The starting design was a helical minibinder of 84 residues, modelled against a DUF4102 domain-containing protein from Paracoccus. It sat with helices 1 and 4 against the target's strands and neighbouring loops.

Target sequence: MRNRERLTEKLVRAAERRVKAWQIFDTEVLGLSICIYPSGGRSFMFDYRAAGRQRRLTIGRWPEWNVTAARERAKALRRVIDSGLDPLSEREEIREAPRFPDLVDR

Starting binder: DELLEEIAEELRYIFDDPETQRRLLAAAAEFFRTRDVRILFEAYRRVRRKIGSGSAEQWAALVEMYLAAEELAEFRRLVREENQ

In silico complex, binder last:
């Protein structure tokens, strides 16, 4: 059973830490959650599937990231995943790729 | 330990290789015993070298949630210097 609520700045600020990390999943953006850690730290997460595996990517630490920004990032990540790419794949980070920017950019 | 079990579960979502997961969990366990952020930073460097910058950033983001303010500042300083 998962905690599901519409994420707001008030909810994120007011959520109490527990002895274990716990999450509140956003009802507006599928896969987006805020994870509240025992330290009191809070981080936005994006859960998704790629190549048959369940993956989890950290978007960023609250309040450096807010709910609005986290939703925008999660939607952008969803589009990348829907195009067949995995944001956690090493291939997406190769800086030394051949120099054909018009073919590989975008 | 409950914290280590949480970290182990999160490592399975981030990393495919069980040996990588085991090595990173061991680094976390040693950090909890010693509170020496350099243990976490050396693991960061190894992930960055062996796997890639994105995976290393995910390791950093995970462990930062378990750091006190002074530890977090020092860890981030080390990471920043490494990326220059």
């Amino acid at each position: 059973m998962r905690n599901r609520e519409r994420l707001t700045e008030k909810l994120v600020r007011a959520a109490e830490r527990r002895v274990k990390a716990w999450q509140i999943f956003d009802t507006e953006v599928l896969g987006l959650s805020i994870c509240i850690y025992p330290s009191g730290g809070r981080s936005f997460m994006f859960d998704y599937r790629a190549a048959g595996r369940q993956r989890r990517l950290t978007i960023g630490r609250w309040p450096e990231w807010n709910v609005t920004a986290a939703r925008e990032r999660a939607k952008a990540l969803r589009r990348v995943i829907d195009s067949g790419l995995d944001p956690l794949s090493e291939r997406e980070e190769i800086r030394e790729a051949p120099r054909f920017p018009d073919l590989v950019d975008r | 330990d409950e914290l280590l079990e949480e970290i182990a579960e999160e490592l399975r979502y981030i990393f495919d290789d069980p040996e990588t997961q085991r090595r990173l969990l061991a680094a976390a366990a040693e950090f909890f015993r010693t509170r020496d952020v350099r243990i976490l930073f050396e693991a960061y460097r190894r992930v960055r070298r062996k796997i890639g910058s994105g995976s290393a950033e995910q390791w950093a983001a995970l462990v930062e949630m378990y750091l006190a303010a002074e530890e977090l500042a020092e860890f981030r300083r080390l990471v920043r210097e490494e990326n220059q």

On binder helix 4, Gln58 lay against target Leu57, Thr58 and Leu88, Ala61 against target Thr58, and Met65 and Tyr66 against target Tyr37. On helix 1, Tyr13 rested on target Gln54 and Arg56, and Asp16 in the following loop formed a salt bridge with target Arg53. All structures and binding outcomes here were estimated by computation, and none was measured.

Each round tested a mutation on the reference, the best design up to that point. In round 1, changing binder Leu3 to Ile was predicted to decrease affinity for the target. Neither side chain kept up a target contact from this spot in helix 1. Elsewhere, binder Tyr13 and Asp16 gained contacts with target Arg55, while Asp16 stopped packing against target Arg53. These shifts did not explain the loss, though isoleucine's branching near the backbone may have suited the helix less well.

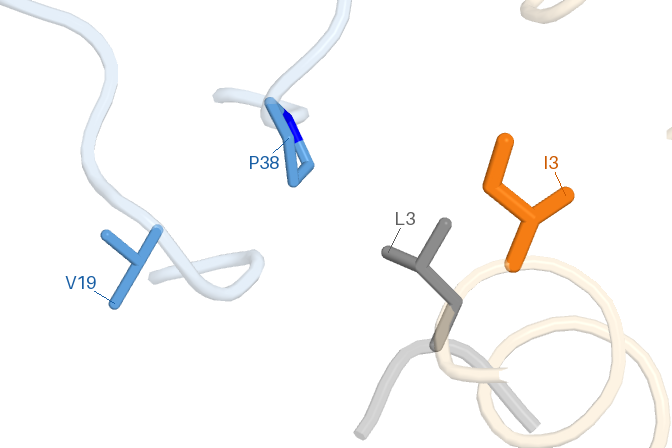
Binder Leu3 to Ile, with the old side chain in gray, the new one in orange, and target Val19 and Pro38 in blue. Each close-up shows one of several predicted models, with close polar atoms joined by dashes; the text follows the consensus of the predictions, so the two can differ.

Round 2 scored the Leu72 to Met variant, and the computed verdict was detrimental. Leu72, on binder helix 5, had only grazed target Arg61. With methionine the binder could not be placed reliably, so there were no new contacts to interpret.

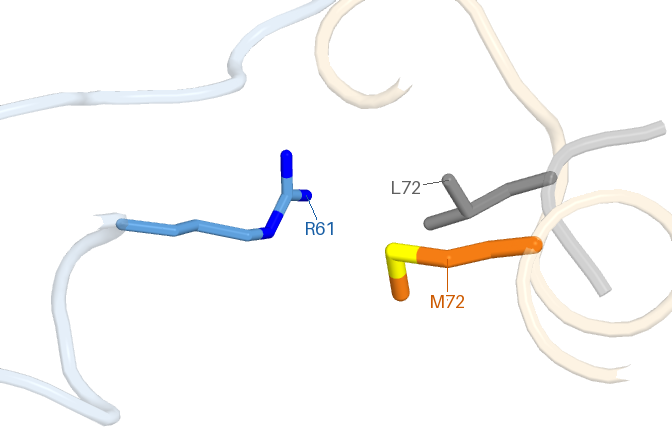
Binder Leu72 to Met, near target Arg61.

The Ala61 to Gln variant of round 3 was a weaker predicted binder than the reference. Both residues packed against target Thr58 from helix 4, so the longer, polar side chain found no new partner, and binder Asp16 lost its packing against target Arg53. A small residue probably fitted more easily against this strand.

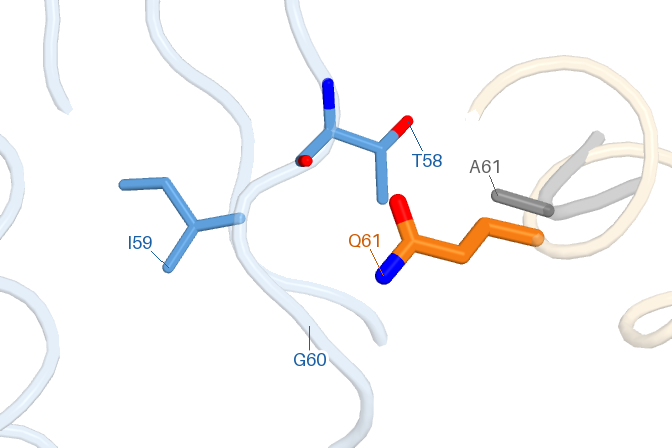
Binder Ala61 to Gln, beside target Thr58, Ile59 and Gly60.

After Glu6 to Ala in round 4, the binder showed a large gain in predicted affinity and became the new reference. Glu6, on helix 1, had hydrogen bonded to the backbone of target Ala21, whereas alanine made no lasting contact. Farther along, binder Tyr13 gained a backbone-to-backbone hydrogen bond with target Arg56, and binder Asp16 a salt bridge with target Arg55. Releasing the glutamate's hold, or adding a good helix former, may have let helix 1 settle better against the strand.

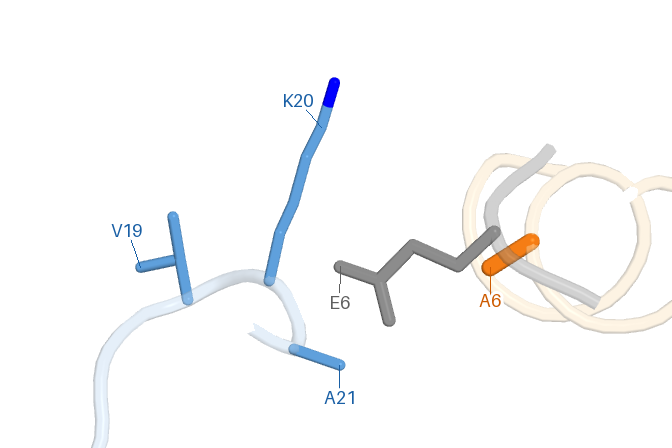
Binder Glu6 to Ala, with target Val19, Lys20 and Ala21.

In round 5, changing binder Glu64 to Trp sharply decreased the modelled affinity. Glu64, on helix 4, had hydrogen bonded through its backbone to target Arg61, and the tryptophan variant had no dependable pose. A backbone bond needs no particular side chain, so the bulk of the ring, or the loss of negative charge near that arginine, was a plausible cause.

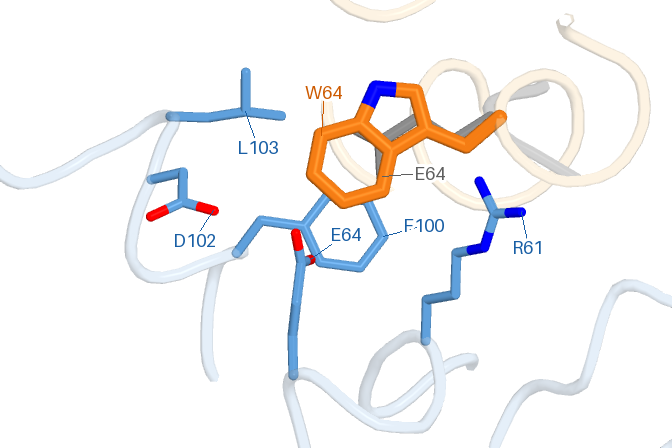
Binder Glu64 to Trp, with target Arg61, Glu64, Phe100, Asp102 and Leu103.

The computed verdict on Met65 to Tyr, in round 6, was strongly detrimental. From binder helix 4, Met65 had nestled among target Tyr37, Gly41, Ser43 and Arg61, with its backbone hydrogen bonded to target Ser39. Tyrosine left the binder's placement uncertain, perhaps because a large, rigid ring could not fit where the flexible methionine had.

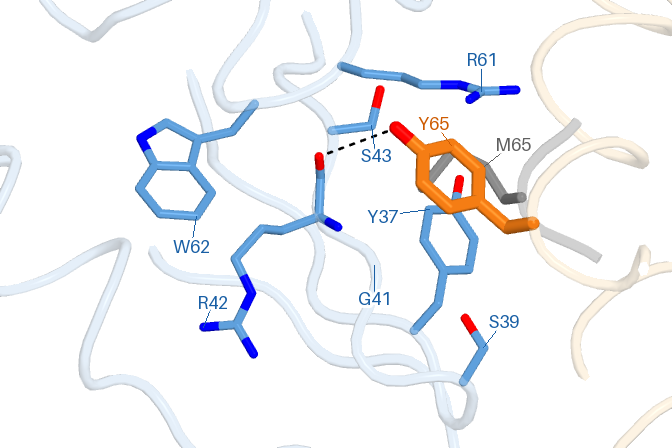
Binder Met65 to Tyr, with target Tyr37, Ser39, Gly41, Ser43 and Arg61.

The Lys50 to Arg variant of round 7 was no different from the reference in predicted binding and was not kept. This position on binder helix 3 had no persistent target contact before or after, and the mutation preserved its positive charge.

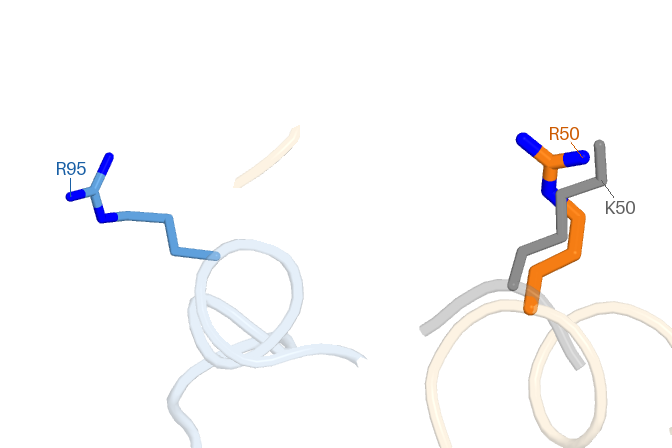
Binder Lys50 to Arg, with target Arg95.

After Gly54 to Leu in round 8, the binder was expected to show a large loss in affinity. In the reference, Gly54 on helix 4 had no regular partner on the target. Leucine packed against target Pro87 and Leu88, but the binder shifted, losing the hydrogen bond from its Glu10 to target Tyr37 and the backbone bond from its Tyr13 to target Arg56. The added bulk seemed to buy local packing at the expense of helix 1.

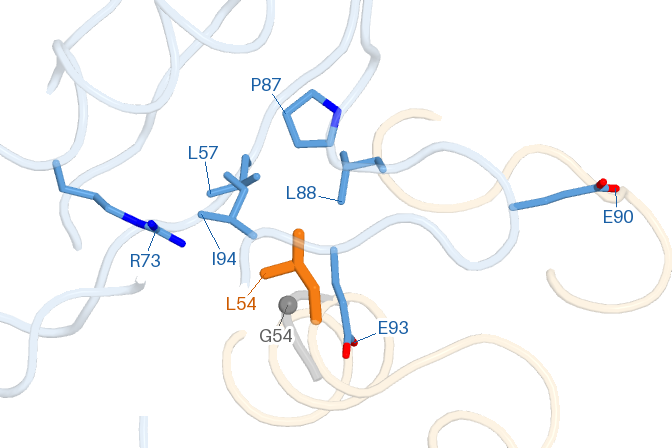
Binder Gly54 to Leu, with target residues including Pro87, Leu88, Glu90 and Glu93.

Within the binder, the Ile14 to Gly change of round 9 greatly decreased predicted affinity. Ile14 had made a backbone hydrogen bond to target Arg55, while glycine only brushed target Arg55, Arg56 and Leu88. Being flexible and without a side chain, glycine may have loosened the end of helix 1, which presented binder Tyr13 to the target.

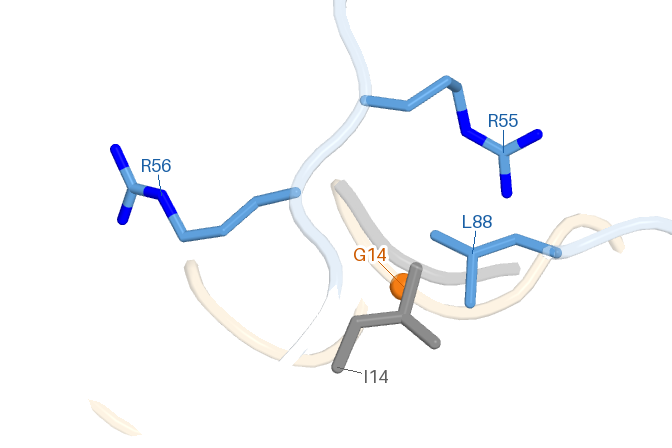
Binder Ile14 to Gly, near target Arg55, Arg56 and Leu88.

Round 10 scored Ile51 to Trp, and the prediction was unfavourable. In the reference, Ile51 on binder helix 3 lightly touched target Glu90 and Glu92. Tryptophan made equally faint contact with target Arg91 and Arg95, and the binder moved, suggesting that the ring disturbed the fit without finding a firm seat.

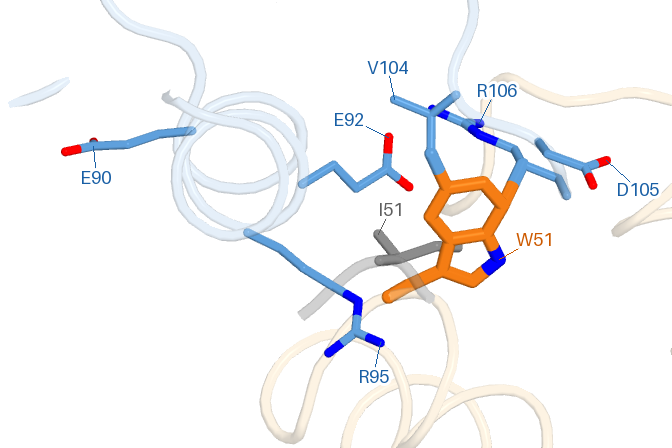
Binder Ile51 to Trp, with target residues including Glu90, Glu92 and Arg95.

The Ile51 to Asp variant of round 11 was modelled as a weaker binder than the reference. Aspartate exchanged the light contacts with target Glu90 and Glu92 for a glancing one with target Arg91. A negative charge may have been unwelcome near those glutamates, and together with the tryptophan result this suggested a preference for a medium-sized nonpolar residue.

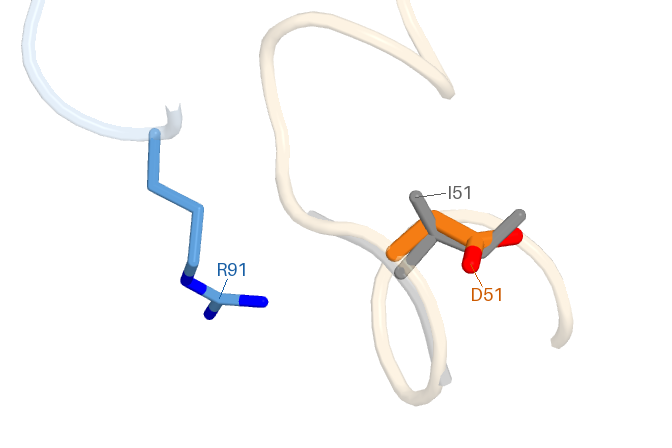
Binder Ile51 to Asp near target Arg91, with the old binder laid onto the new pose.

After Glu64 to Tyr in round 12, the binder showed a steep loss in computed affinity. As with tryptophan, a pose with the binder's backbone bonded to target Arg61 gave way to no trustworthy pose at all. Both mutations added a ring and removed a charge, so the two effects could not be separated.

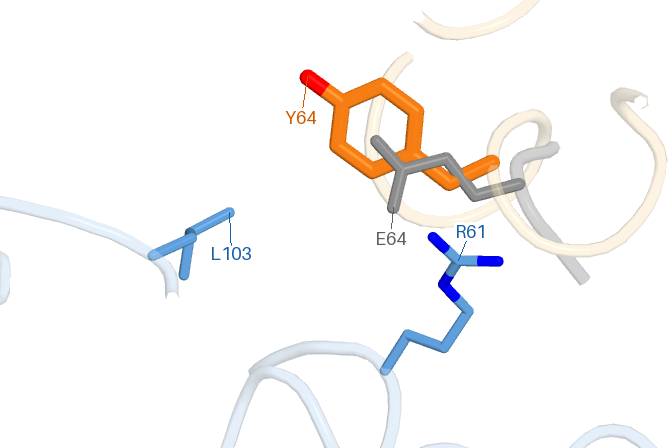
Binder Glu64 to Tyr, with target Arg61 and Leu103.

In round 13, changing binder Gly52 to His lowered the predicted affinity. The glycine, in the loop between helices 3 and 4, had made no sustained target contact. Histidine lay against target Glu90 and Glu93 and hydrogen bonded to the latter, so the contacts did not account for the loss. The turn may have needed the backbone freedom of glycine.

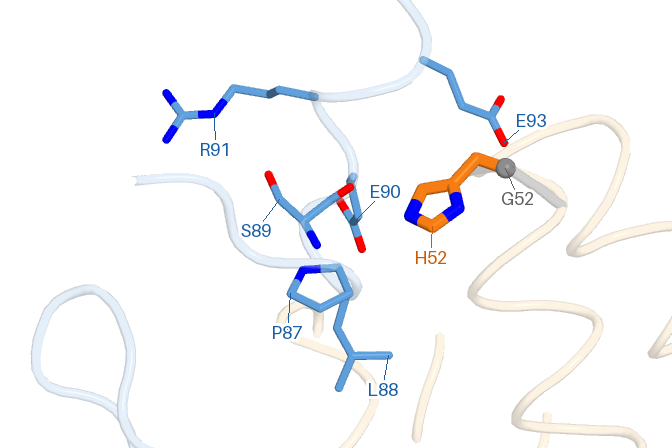
Binder Gly52 to His, with target residues including Leu88, Glu90 and Glu93.

Round 14 scored the Ser55 to Leu variant; the computed verdict was beneficial, and it became the reference. Ser55, early in binder helix 4, had scarcely reached target Leu88, whereas leucine packed against both Leu88 and Glu90 in that target loop. The backbones of binder Tyr13 and Ile14 lost their hydrogen bonds to target Arg55, but the hydrophobic contact between the leucines apparently outweighed this.

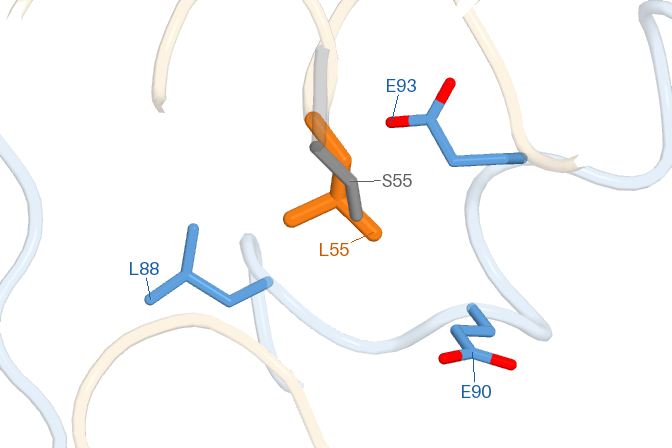
Binder Ser55 to Leu, with target Leu88, Glu90 and Glu93.

The Tyr13 to Arg variant of round 15 was predicted to bind more weakly than the reference. Tyr13, on helix 1, had lain against target Gln54 and Arg56. Arginine packed against target Arg55 and Arg56 and kept the backbone bond to Arg56, but brought its own positive charge close to that residue. Repulsion and the missing aromatic ring probably cost more than was gained from a new salt bridge between binder Glu2 and target Lys20.

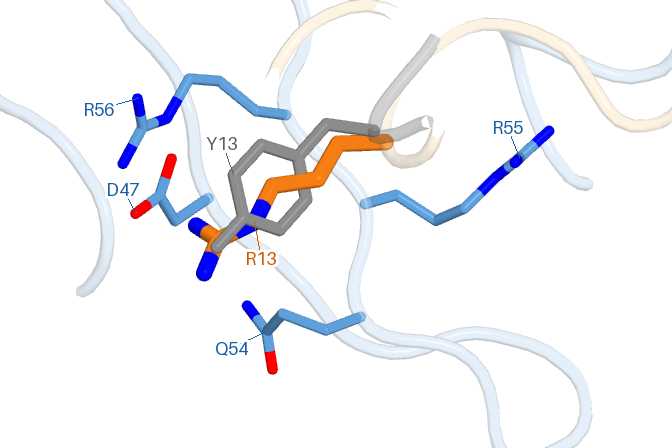
Binder Tyr13 to Arg, with target Asp47, Gln54, Arg55 and Arg56.

After Met65 to Asn in round 16, the binder showed a gain in predicted affinity, and the mutation was carried forward. Asparagine gave up methionine's packing against target Gly41, Arg42, Ser43 and Arg61 and instead hydrogen bonded to Ser43 and Arg61. It kept the contact with target Tyr37 and the backbone bond to target Ser39. A compact amide appeared to suit this polar site better than methionine or the much larger tyrosine. Binder Glu2 also paired with target Lys20, though that bridge had accompanied a loss in round 15.

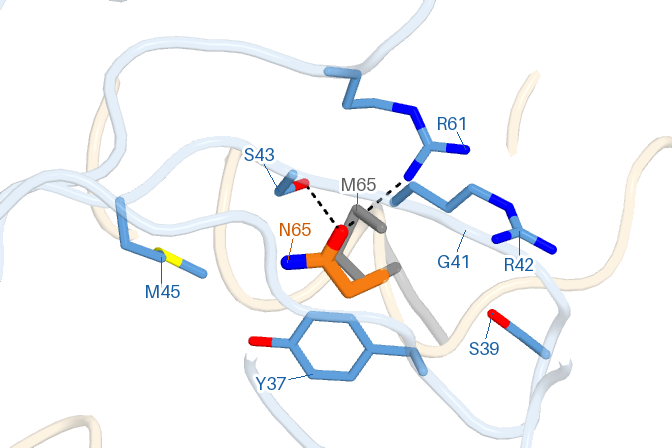
Binder Met65 to Asn, with target residues including Tyr37, Ser39, Ser43 and Arg61.

In round 17, changing binder Ile14 to Val left the modelled affinity about the same, and the reference stood. Both residues skimmed target Arg55, Arg56 and Leu88. Unlike glycine, valine presumably retained enough of a side chain to support the end of helix 1.

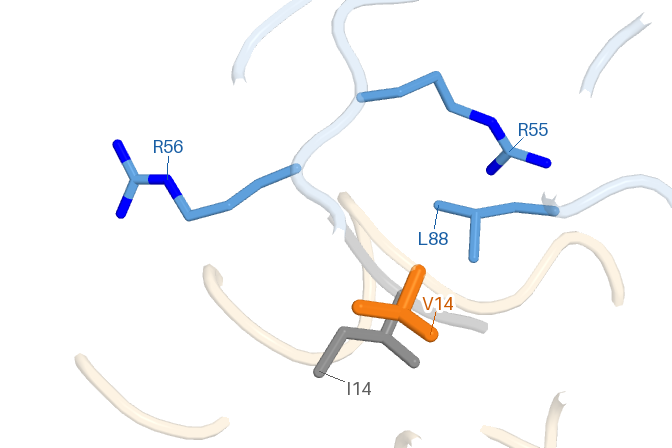
Binder Ile14 to Val, near target Arg55, Arg56 and Leu88.

The computed verdict on Asp17 to Ala, in round 18, was inconsequential, and the mutation was not adopted. Asp17, in the loop after binder helix 1, had no stable target contact. Alanine gained a backbone hydrogen bond to target Glu90, which brought no evident benefit.

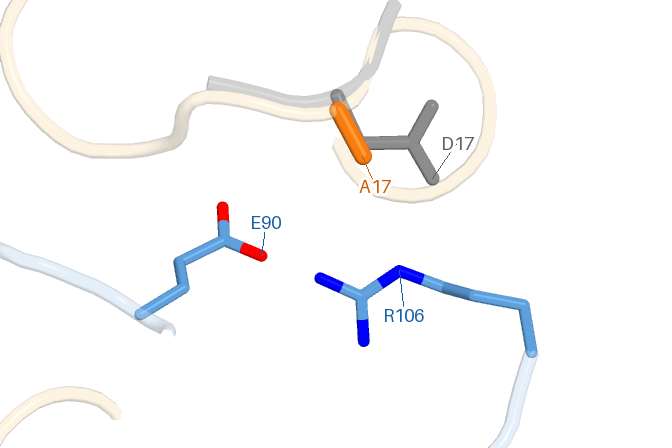
Binder Asp17 to Ala, with target Glu90 and Arg106.

The Arg12 to Gln variant of round 19 was on a par with the reference in predicted binding and was set aside. Arg12, on binder helix 1, had marginal contact with target Arg53 and Arg55, and glutamine with Arg55 alone. The position was probably too peripheral for its charge to matter.

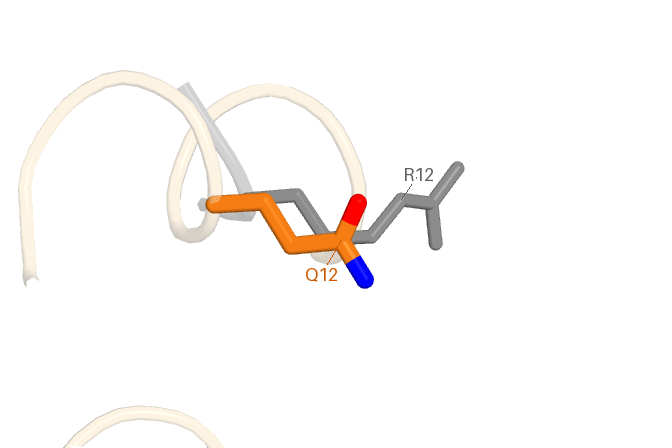
Binder Arg12 to Gln, with no target residue close enough to be drawn.

The best design overall came from round 16 and combined Glu6 to Ala, Ser55 to Leu and Met65 to Asn. It was predicted to bind far better than the starting design, and its interface was modelled with confidence.

Final binder: DELLEAIAEELRYIFDDPETQRRLLAAAAEFFRTRDVRILFEAYRRVRRKIGSGLAEQWAALVENYLAAEELAEFRRLVREENQ

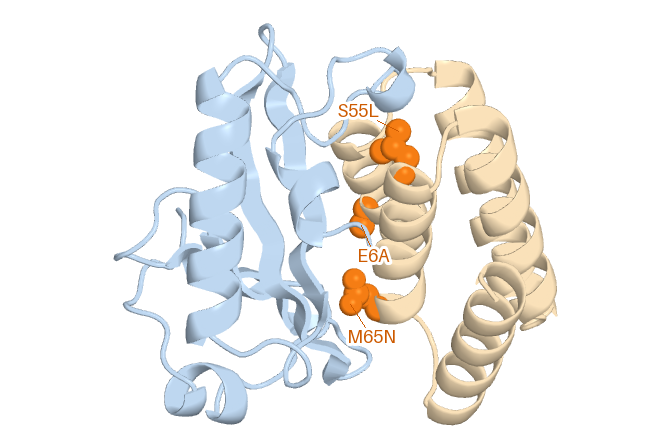
The whole final complex, with the target in pale blue, the binder in pale orange, and the side chains that differ from the start as orange spheres.

The predictions favoured a binder that met the target's arginine-rich strand with aromatic and acidic residues. Binder Tyr13 lay along target Gln54 to Arg56, and binder Asp16 paired with target Arg53 and Arg55. Helix 1 did best with alanine at position 6 and isoleucine or valine at 14, while its Glu2 and Glu10 reached target Lys20 and Tyr37. On helix 4, the predictions favoured a hydrophobic leucine at 55 against target Leu88, a small residue at 61 against target Thr58, and a compact hydrogen-bonding residue at 65 for target Ser43 and Arg61. Binder Gln58 and Tyr66 also carried the interface, although, like Glu2, Glu10 and Asp16, they were never varied.

The predictions weighed most heavily against aromatic rings at binder positions 64 and 65, bulk at Gly54 and glycine at 14. They also disfavoured a positive charge at 13, tryptophan or aspartate at 51, histidine at 52, and even the conservative replacements tried for Leu3 and Leu72. Added contacts alone were not enough: the favoured side chains matched their patch of the target while leaving helices 1 and 4 seated.